Side-chain substitutions in a nanobody designed against ribosomal protein bS20

The target is bacterial small ribosomal subunit protein bS20: MPLHGSAAKRHRQSEKRRLRNKMVKTRVRSSTRRFLEFVDEKAGEEAQNQYREVSSLLDRAVSKGVLHKNTAARKKRRLHKMLVSLR

The starting nanobody, numbered sequentially like the target, is: QVQLQESGGGLVQAGGSLRLSCAASGTHPIIPRMGWYRQAPGKERELVAGINFFGGRKYADSVKSRFTISRDNAKNTVYLQMNSLKPEDTAVYYCAARGFVSLRPRYWGQGTQVTVSS

The predicted pose of the binder on its target:
């Protein structure tokens, strides 16, 4: 039986939330990959700028409830260690 | 430019041990991932052991209880301790370095021969 009424509404709202969370996670992953590319190329200034972007995306992901604050904090620390290694 | 130099290969009897070293040099070498690969005659080069930027290690199933990878950051050197060597461990062993993103190693050493006699 297709979903009707309040059951259909709950399904649509759950799917909308799932897609939003996926898009947030995808943006974090792609921004992180770009940072790692700059680190591999030893492009220190670009890596620093991209780190700021990743850090901002991580903070927003925590605010939206997509990531736990401890997960985001650990990722920031690990990426920062990579950035400092370029000095 | 990163240059990798292996040492420690040679001829050893089965059951013996060898320790391979790989010294990395260059202006500020960052070594995100380092590994040891080996290639026996007529076979493809295979990963033996790897160590990542954060110290995580991985091993091929055929060697995991016998070989230990380690690194000394002060010397920019990675080691492979090979114990309980078997004739099937005979191969040219290559040190390799890999970036964070690359699917394949970017830098290779020239290789060192390990020969295990029965």
């Amino acid at each position: 039986m297709p979903l009707h009424g309040s059951a259909a509404k709950r399904h649509r709202q759950s799917e909308k939330r799932r897609l939003r969370n996926k898009m947030v996670k995808t943006r974090v992953r792609s921004s992180t990959r770009r940072f790692l590319e700059f680190v591999d190329e030893k492009a220190g200034e670009e890596a620093q700028n991209q780190y700021r972007e990743v850090s901002s995306l991580l903070d927003r992901a925590v605010s939206k409830g997509v990531l736990h604050k401890n997960t985001a904090a650990r990722k920031k620390r690990r990426l920062h260690k990579m950035l400092v290694s370029l000095r | 430019q990163v240059q990798l130099q292996e040492s420690g290969g040679g001829l050893v009897q089965a059951g013996g041990s060898l320790r391979l070293s790989c010294a990395a040099s260059g202006t500020h070498p960052i070594i995100p991932r380092m590994g040891w690969y080996r290639q026996a005659p007529g076979k493809e080069r295979e990963l033996v052991a790897g160590i990542n930027f954060f110290g995580g290690r991985k091993y091929a199933d055929s060697v995991k209880s016998r070989f230990t990878i380690s690194r000394d950051n002060a010397k920019n050197t990675v080691y492979l301790q090979m114990n309980s060597l078997k004739p099937e461990d005979t191969a040219v062993y290559y040190c390799a370095a890999r970036g964070f993103v690359s699917l394949r190693p970017r830098y290779w050493g020239q290789g060192t021969q390990v020969t295990v006699s029965s």

All structures and binding effects described here are computed predictions, not experimental observations.

In the first trial, once F53L is introduced, the nanobody is predicted to become a much weaker binder. In the parent sequence, Phe53 of CDR2 lies against Lys81, Met82 and Ser85 on a target helix. The variant cannot be placed reliably on the target, so there are no new contacts to compare. Leucine keeps the hydrophobic character, which suggests that the size or flat face of the ring matters.

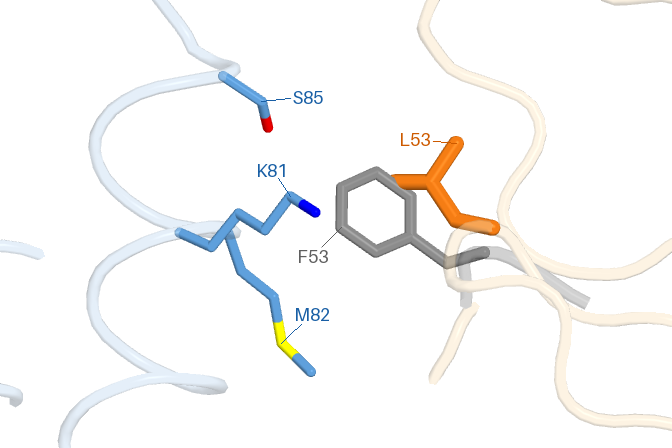
F53L beside target Lys81, Met82 and Ser85, with the old side chain in gray, the new one in orange and the target's residues in blue. Dashes in these pictures mark polar contacts in a single prediction; the text follows the consensus of the predictions, so the two can differ.

Trial 2 sets V101L against the parent sequence, and predicted binding is weaker. Val101, in CDR3, rests on target Leu36 and Glu37 while its backbone hydrogen-bonds to Asp40. Leucine adds a carbon and branches farther from the backbone. No dependable pose emerges, and the old contacts do not explain why so modest a change is costly here.

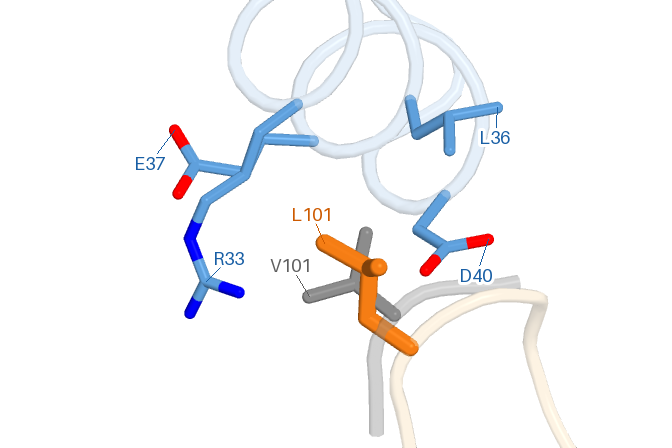
V101L with target Arg33, Leu36, Glu37 and Asp40.

In the F54L+G99I+F100L variant, predicted recognition of the target is far poorer than in the parent sequence. Phe54 of CDR2 normally covers target Arg78 and Met82. In CDR3, Gly99 only grazes Asp40, whereas Phe100 contacts Leu36, Val39, Asp40 and Met82 and makes a backbone hydrogen bond to Asp40. The variant has no well-defined pose. Losing both rings around Met82 is a plausible cause, but isoleucine could also strain the loop at the former glycine.

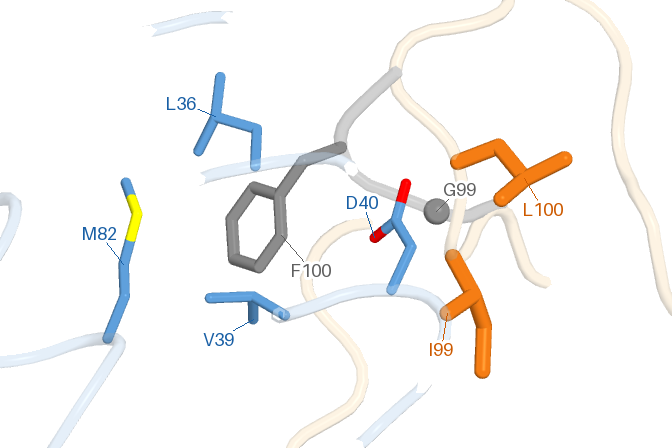
F100L and G99I, laid onto the parent's pose, with target Leu36, Val39, Asp40 and Met82.

With F53S+F54L+F100D in place, the nanobody is expected to bind far worse. All three phenylalanines that meet target Met82 are gone, and the complex no longer takes a definite shape. Serine offers little surface for packing, and aspartate would bring a negative charge to a largely hydrophobic patch beside target Asp40. Both look unfavorable, though their effects cannot be separated from that of Leu54.

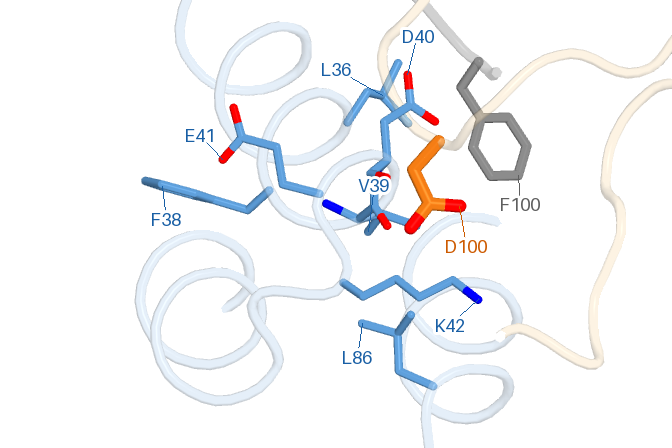
F100D, laid onto the parent's pose, with target residues including Leu36, Val39 and Asp40.

Predicted affinity for F53Y+F54S+G99K is severely compromised, and the binding geometry becomes uncertain. Tyrosine retains the ring at 53 but adds a hydroxyl, while serine removes the ring that lay on target Arg78 and Met82. Lysine at 99 might in principle pair with target Asp40, but any such benefit is not enough to preserve the modelled interface.

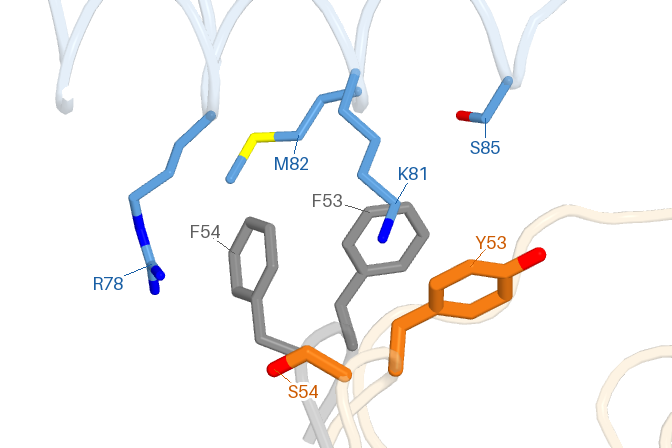
F53Y and F54S, laid onto the parent's pose, with target Arg78, Lys81, Met82 and Ser85.

Once P32A+V101S+R106E is introduced, the model makes the nanobody a weaker binder. Pro32 of CDR1 and Arg106 of CDR3 only brush target Asp40 in the parent, while Val101 supplies nonpolar contact with Leu36 and Glu37. Serine would reduce that contact, and glutamate at 106 would put like charges near each other. These are only inferences, since the variant has no trustworthy placement.

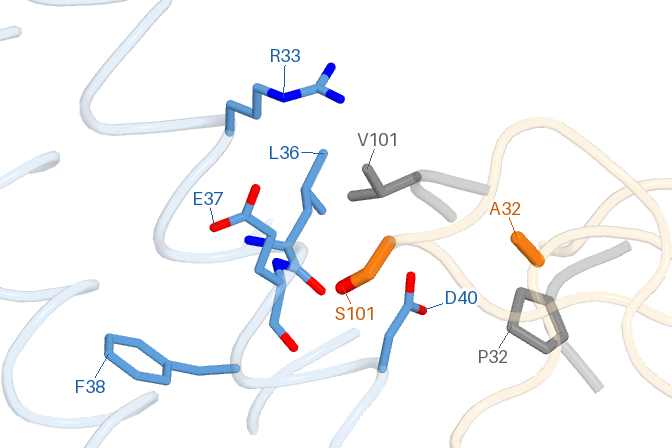
V101S and P32A, laid onto the parent's pose, with target Arg33, Leu36, Glu37, Phe38 and Asp40.

Comparing F53Y+F100L with the parent sequence, computed binding is much weaker. Phe54 stays this time, yet no convincing pose is found. The hydroxyl at 53 may be hard to accommodate near target Lys81, Met82 and Ser85, or leucine at 100 may fail to span Leu36, Val39 and Met82 as the ring does.

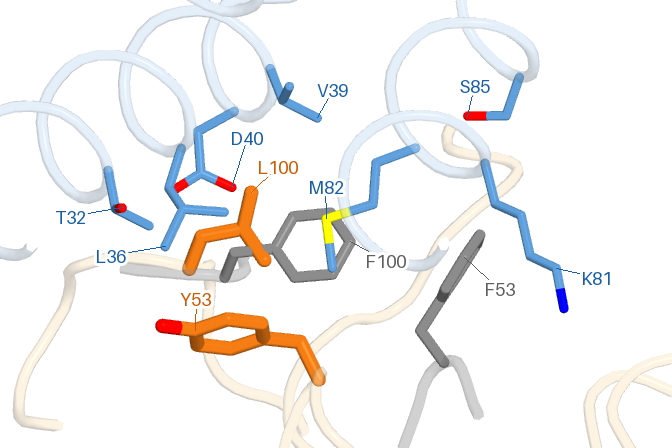
F100L and F53Y with target residues including Leu36, Val39, Lys81, Met82 and Ser85.

In the F53Y+F100L+V101G variant, modelled recognition is again far poorer than in the parent sequence, with no settled pose. Glycine removes the side chain that lay on target Leu36 and Glu37 and should loosen CDR3. The other two substitutions already carry a large penalty together, so we learn only that glycine does not rescue them.

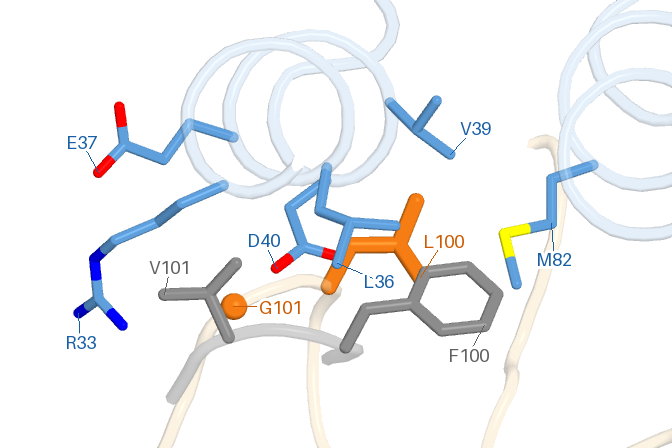
F100L and V101G, laid onto the parent's pose, with target Arg33, Leu36, Glu37, Val39, Asp40 and Met82.

With I30G+I31L in place, the nanobody is expected to bind better. Both positions are in CDR1. Ile30 lay against target Lys42, Ser85 and Leu86, and glycine gives up those contacts, while neither isoleucine nor leucine at 31 touches the target consistently. The contacts therefore do not explain the gain, although glycine might let the loop relax. The pair is carried forward as the new parent sequence.

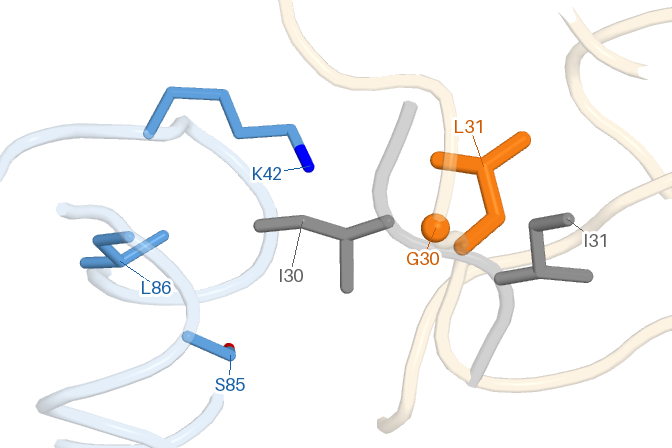
I30G and I31L with target Lys42, Ser85 and Leu86.

Predicted affinity for R33N+V101L+S102Y is improved. Leu101 keeps valine's contacts with target Leu36 and Glu37 and the backbone hydrogen bond to Asp40, and it also reaches the target's Arg33. Tyr102 lightly touches that arginine as well as Asp40, which serine already grazed. The nanobody's own residue 33, in CDR1, makes no lasting contact before or after, though losing its positive charge might help against so basic a target. Phe100 stops packing against Asp40 but keeps its hydrogen bond.

V101L alone was unfavorable in the starting sequence, so either its effect depends on the surrounding loops or the other two substitutions outweigh it. All three join the parent sequence.

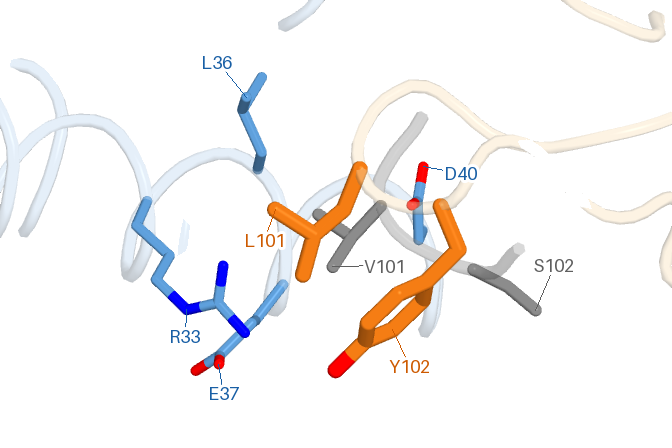
V101L and S102Y with target Arg33, Leu36, Glu37 and Asp40.

Once F53W+G99T+F100G is introduced, the nanobody is predicted to become a far weaker binder and has no reliable pose. Glycine at 100 strips away the ring that covered target Leu36, Val39 and Met82, and threonine restricts the backbone at 99. Tryptophan may be too bulky for the site by Lys81 and Ser85, but it cannot be judged alone in this company.

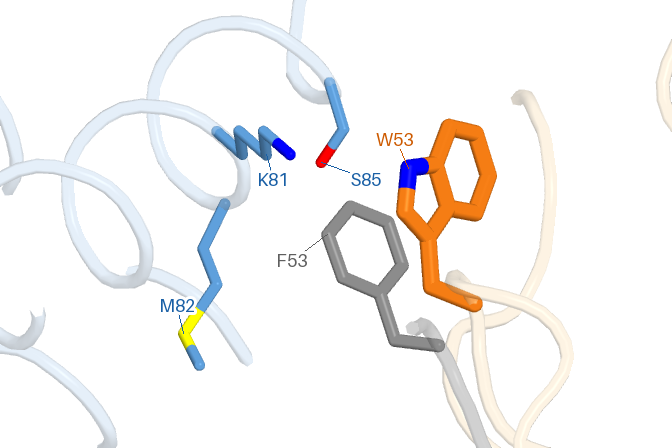
F53W, laid onto the parent's pose, with target Lys81, Met82 and Ser85.

R106H, measured against the parent sequence in the model, gives weaker predicted binding. Arg106 has by now moved from a glancing contact to a hydrogen bond with the backbone of target Asp40. Histidine makes no persistent contact. Being shorter and mostly uncharged, it probably cannot reach that backbone or complement the nearby acidic side chains.

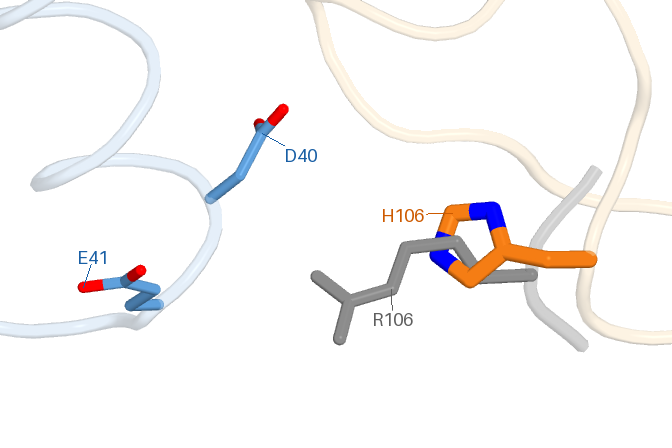
R106H with target Asp40 and Glu41.

In the F100M variant, predicted recognition is poorer than in the parent sequence. Met100 retains the backbone hydrogen bond to target Asp40 and the contact with Met82, but loses Leu36 and Val39. A slim, flexible side chain apparently cannot bridge the two target helices as the phenyl ring does, even with the backbone still anchored.

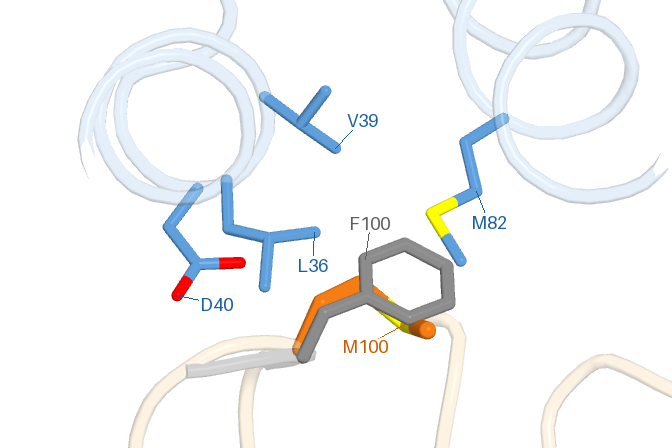
F100M with target Leu36, Val39, Asp40 and Met82.

With P32L in place, the nanobody is expected to bind better. Neither proline nor leucine at 32 holds a contact with the target at this stage, and the gains appear elsewhere in CDR1. His28 now lies against target Leu86 and hydrogen-bonds to its backbone, and Leu31 meets Val39. Removing the proline's constraint plausibly lets the loop seat its neighbors more closely. Leu32 is kept in the parent sequence.

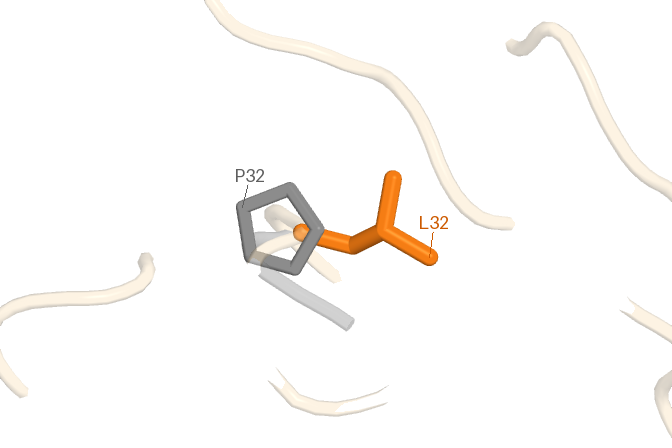
P32L, with no target residue close enough to be drawn.

Predicted affinity for H28K+F53M+F100Y is badly compromised, and the pose is indeterminate. In the parent, His28 contacts target Lys42 and Leu86, so lysine would place a positive charge beside another. Methionine removes the ring at 53, and tyrosine adds a polar hydroxyl to the ring that sits on Leu36, Val39 and Met82. Any of the three could contribute.

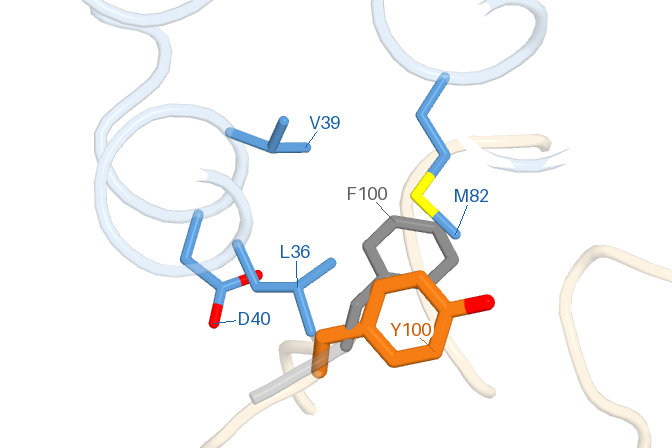
F100Y with target Leu36, Val39, Asp40 and Met82.

Once M34V+F53L+G99S is introduced, the computed result is a much weaker binder that cannot be positioned with confidence. Met34 of CDR1 has no regular target contact and Gly99 only skims Asp40, so the clearest direct loss is the Phe53 ring against Lys81, Met82 and Ser85. That agrees with the first trial, though the other substitutions may disturb the loops too.

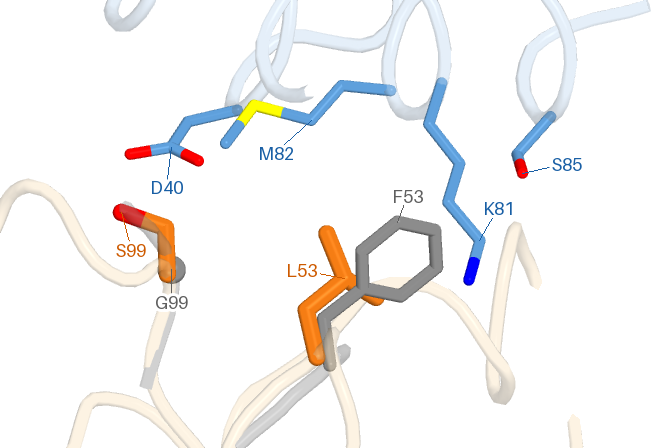
F53L and G99S, laid onto the parent's pose, with target Asp40, Lys81, Met82 and Ser85.

For F53L+G55R against the parent sequence, predicted binding is far weaker, again without a credible pose. Gly55 of CDR2 makes no sustained contact, and arginine there would add positive charge to a loop facing target Arg78 and Lys81. Its own effect is unknown, because losing the Phe53 ring could account for the result by itself.

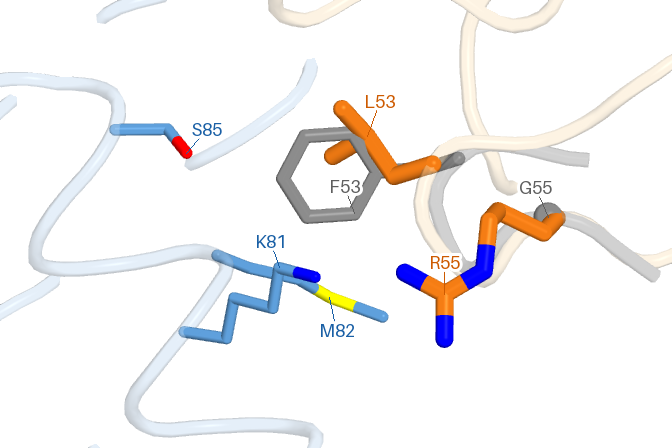
F53L and G55R with target Lys81, Met82 and Ser85.

The best design overall carries I30G+I31L+P32L+R33N+V101L+S102Y. It is predicted to bind far better than the starting nanobody, and its interface is modelled with confidence.

Its sequence is: QVQLQESGGGLVQAGGSLRLSCAASGTHPGLLNMGWYRQAPGKERELVAGINFFGGRKYADSVKSRFTISRDNAKNTVYLQMNSLKPEDTAVYYCAARGFLYLRPRYWGQGTQVTVSS

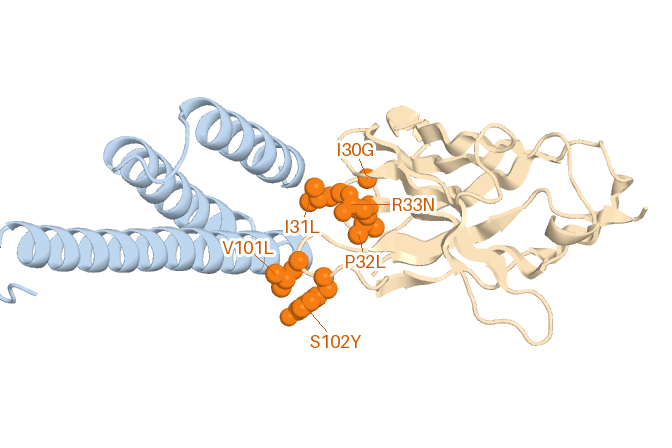
The whole final complex, with the target in pale blue, the nanobody in pale orange and the side chains that differ from the start as orange spheres.

The predictions favor a hydrophobic cluster around target Met82, made by the nanobody's Phe53, Phe54, Phe100 and Leu31. Phe53 extends it to Lys81 and Ser85, Phe54 to Arg78 and Lys81, Phe100 to Leu36 and Val39, and Leu31 to Val39 and Leu86. Single substitutions support phenylalanine at 53 and 100, whereas Phe54 was only ever changed alongside other residues. At the edges, the favored design has His28 against target Lys42 and Leu86, and Leu101 against Arg33, Leu36 and Glu37, although that leucine appears in an improved design only with the accompanying loop changes. Target Asp40 is the polar anchor, with hydrogen bonds from the nanobody backbone at 100 and 101 and from the long, basic Arg106.

The predictions argue against replacing any of the three phenylalanines, even with other hydrophobic or aromatic residues, and against shortening Arg106 or reversing its charge. Gly99 is best left alone, though its role was never isolated. The room for predicted improvement lies in the loop residues around this core, notably in CDR1, where leucine in place of Pro32 appears to help its neighbors reach the target.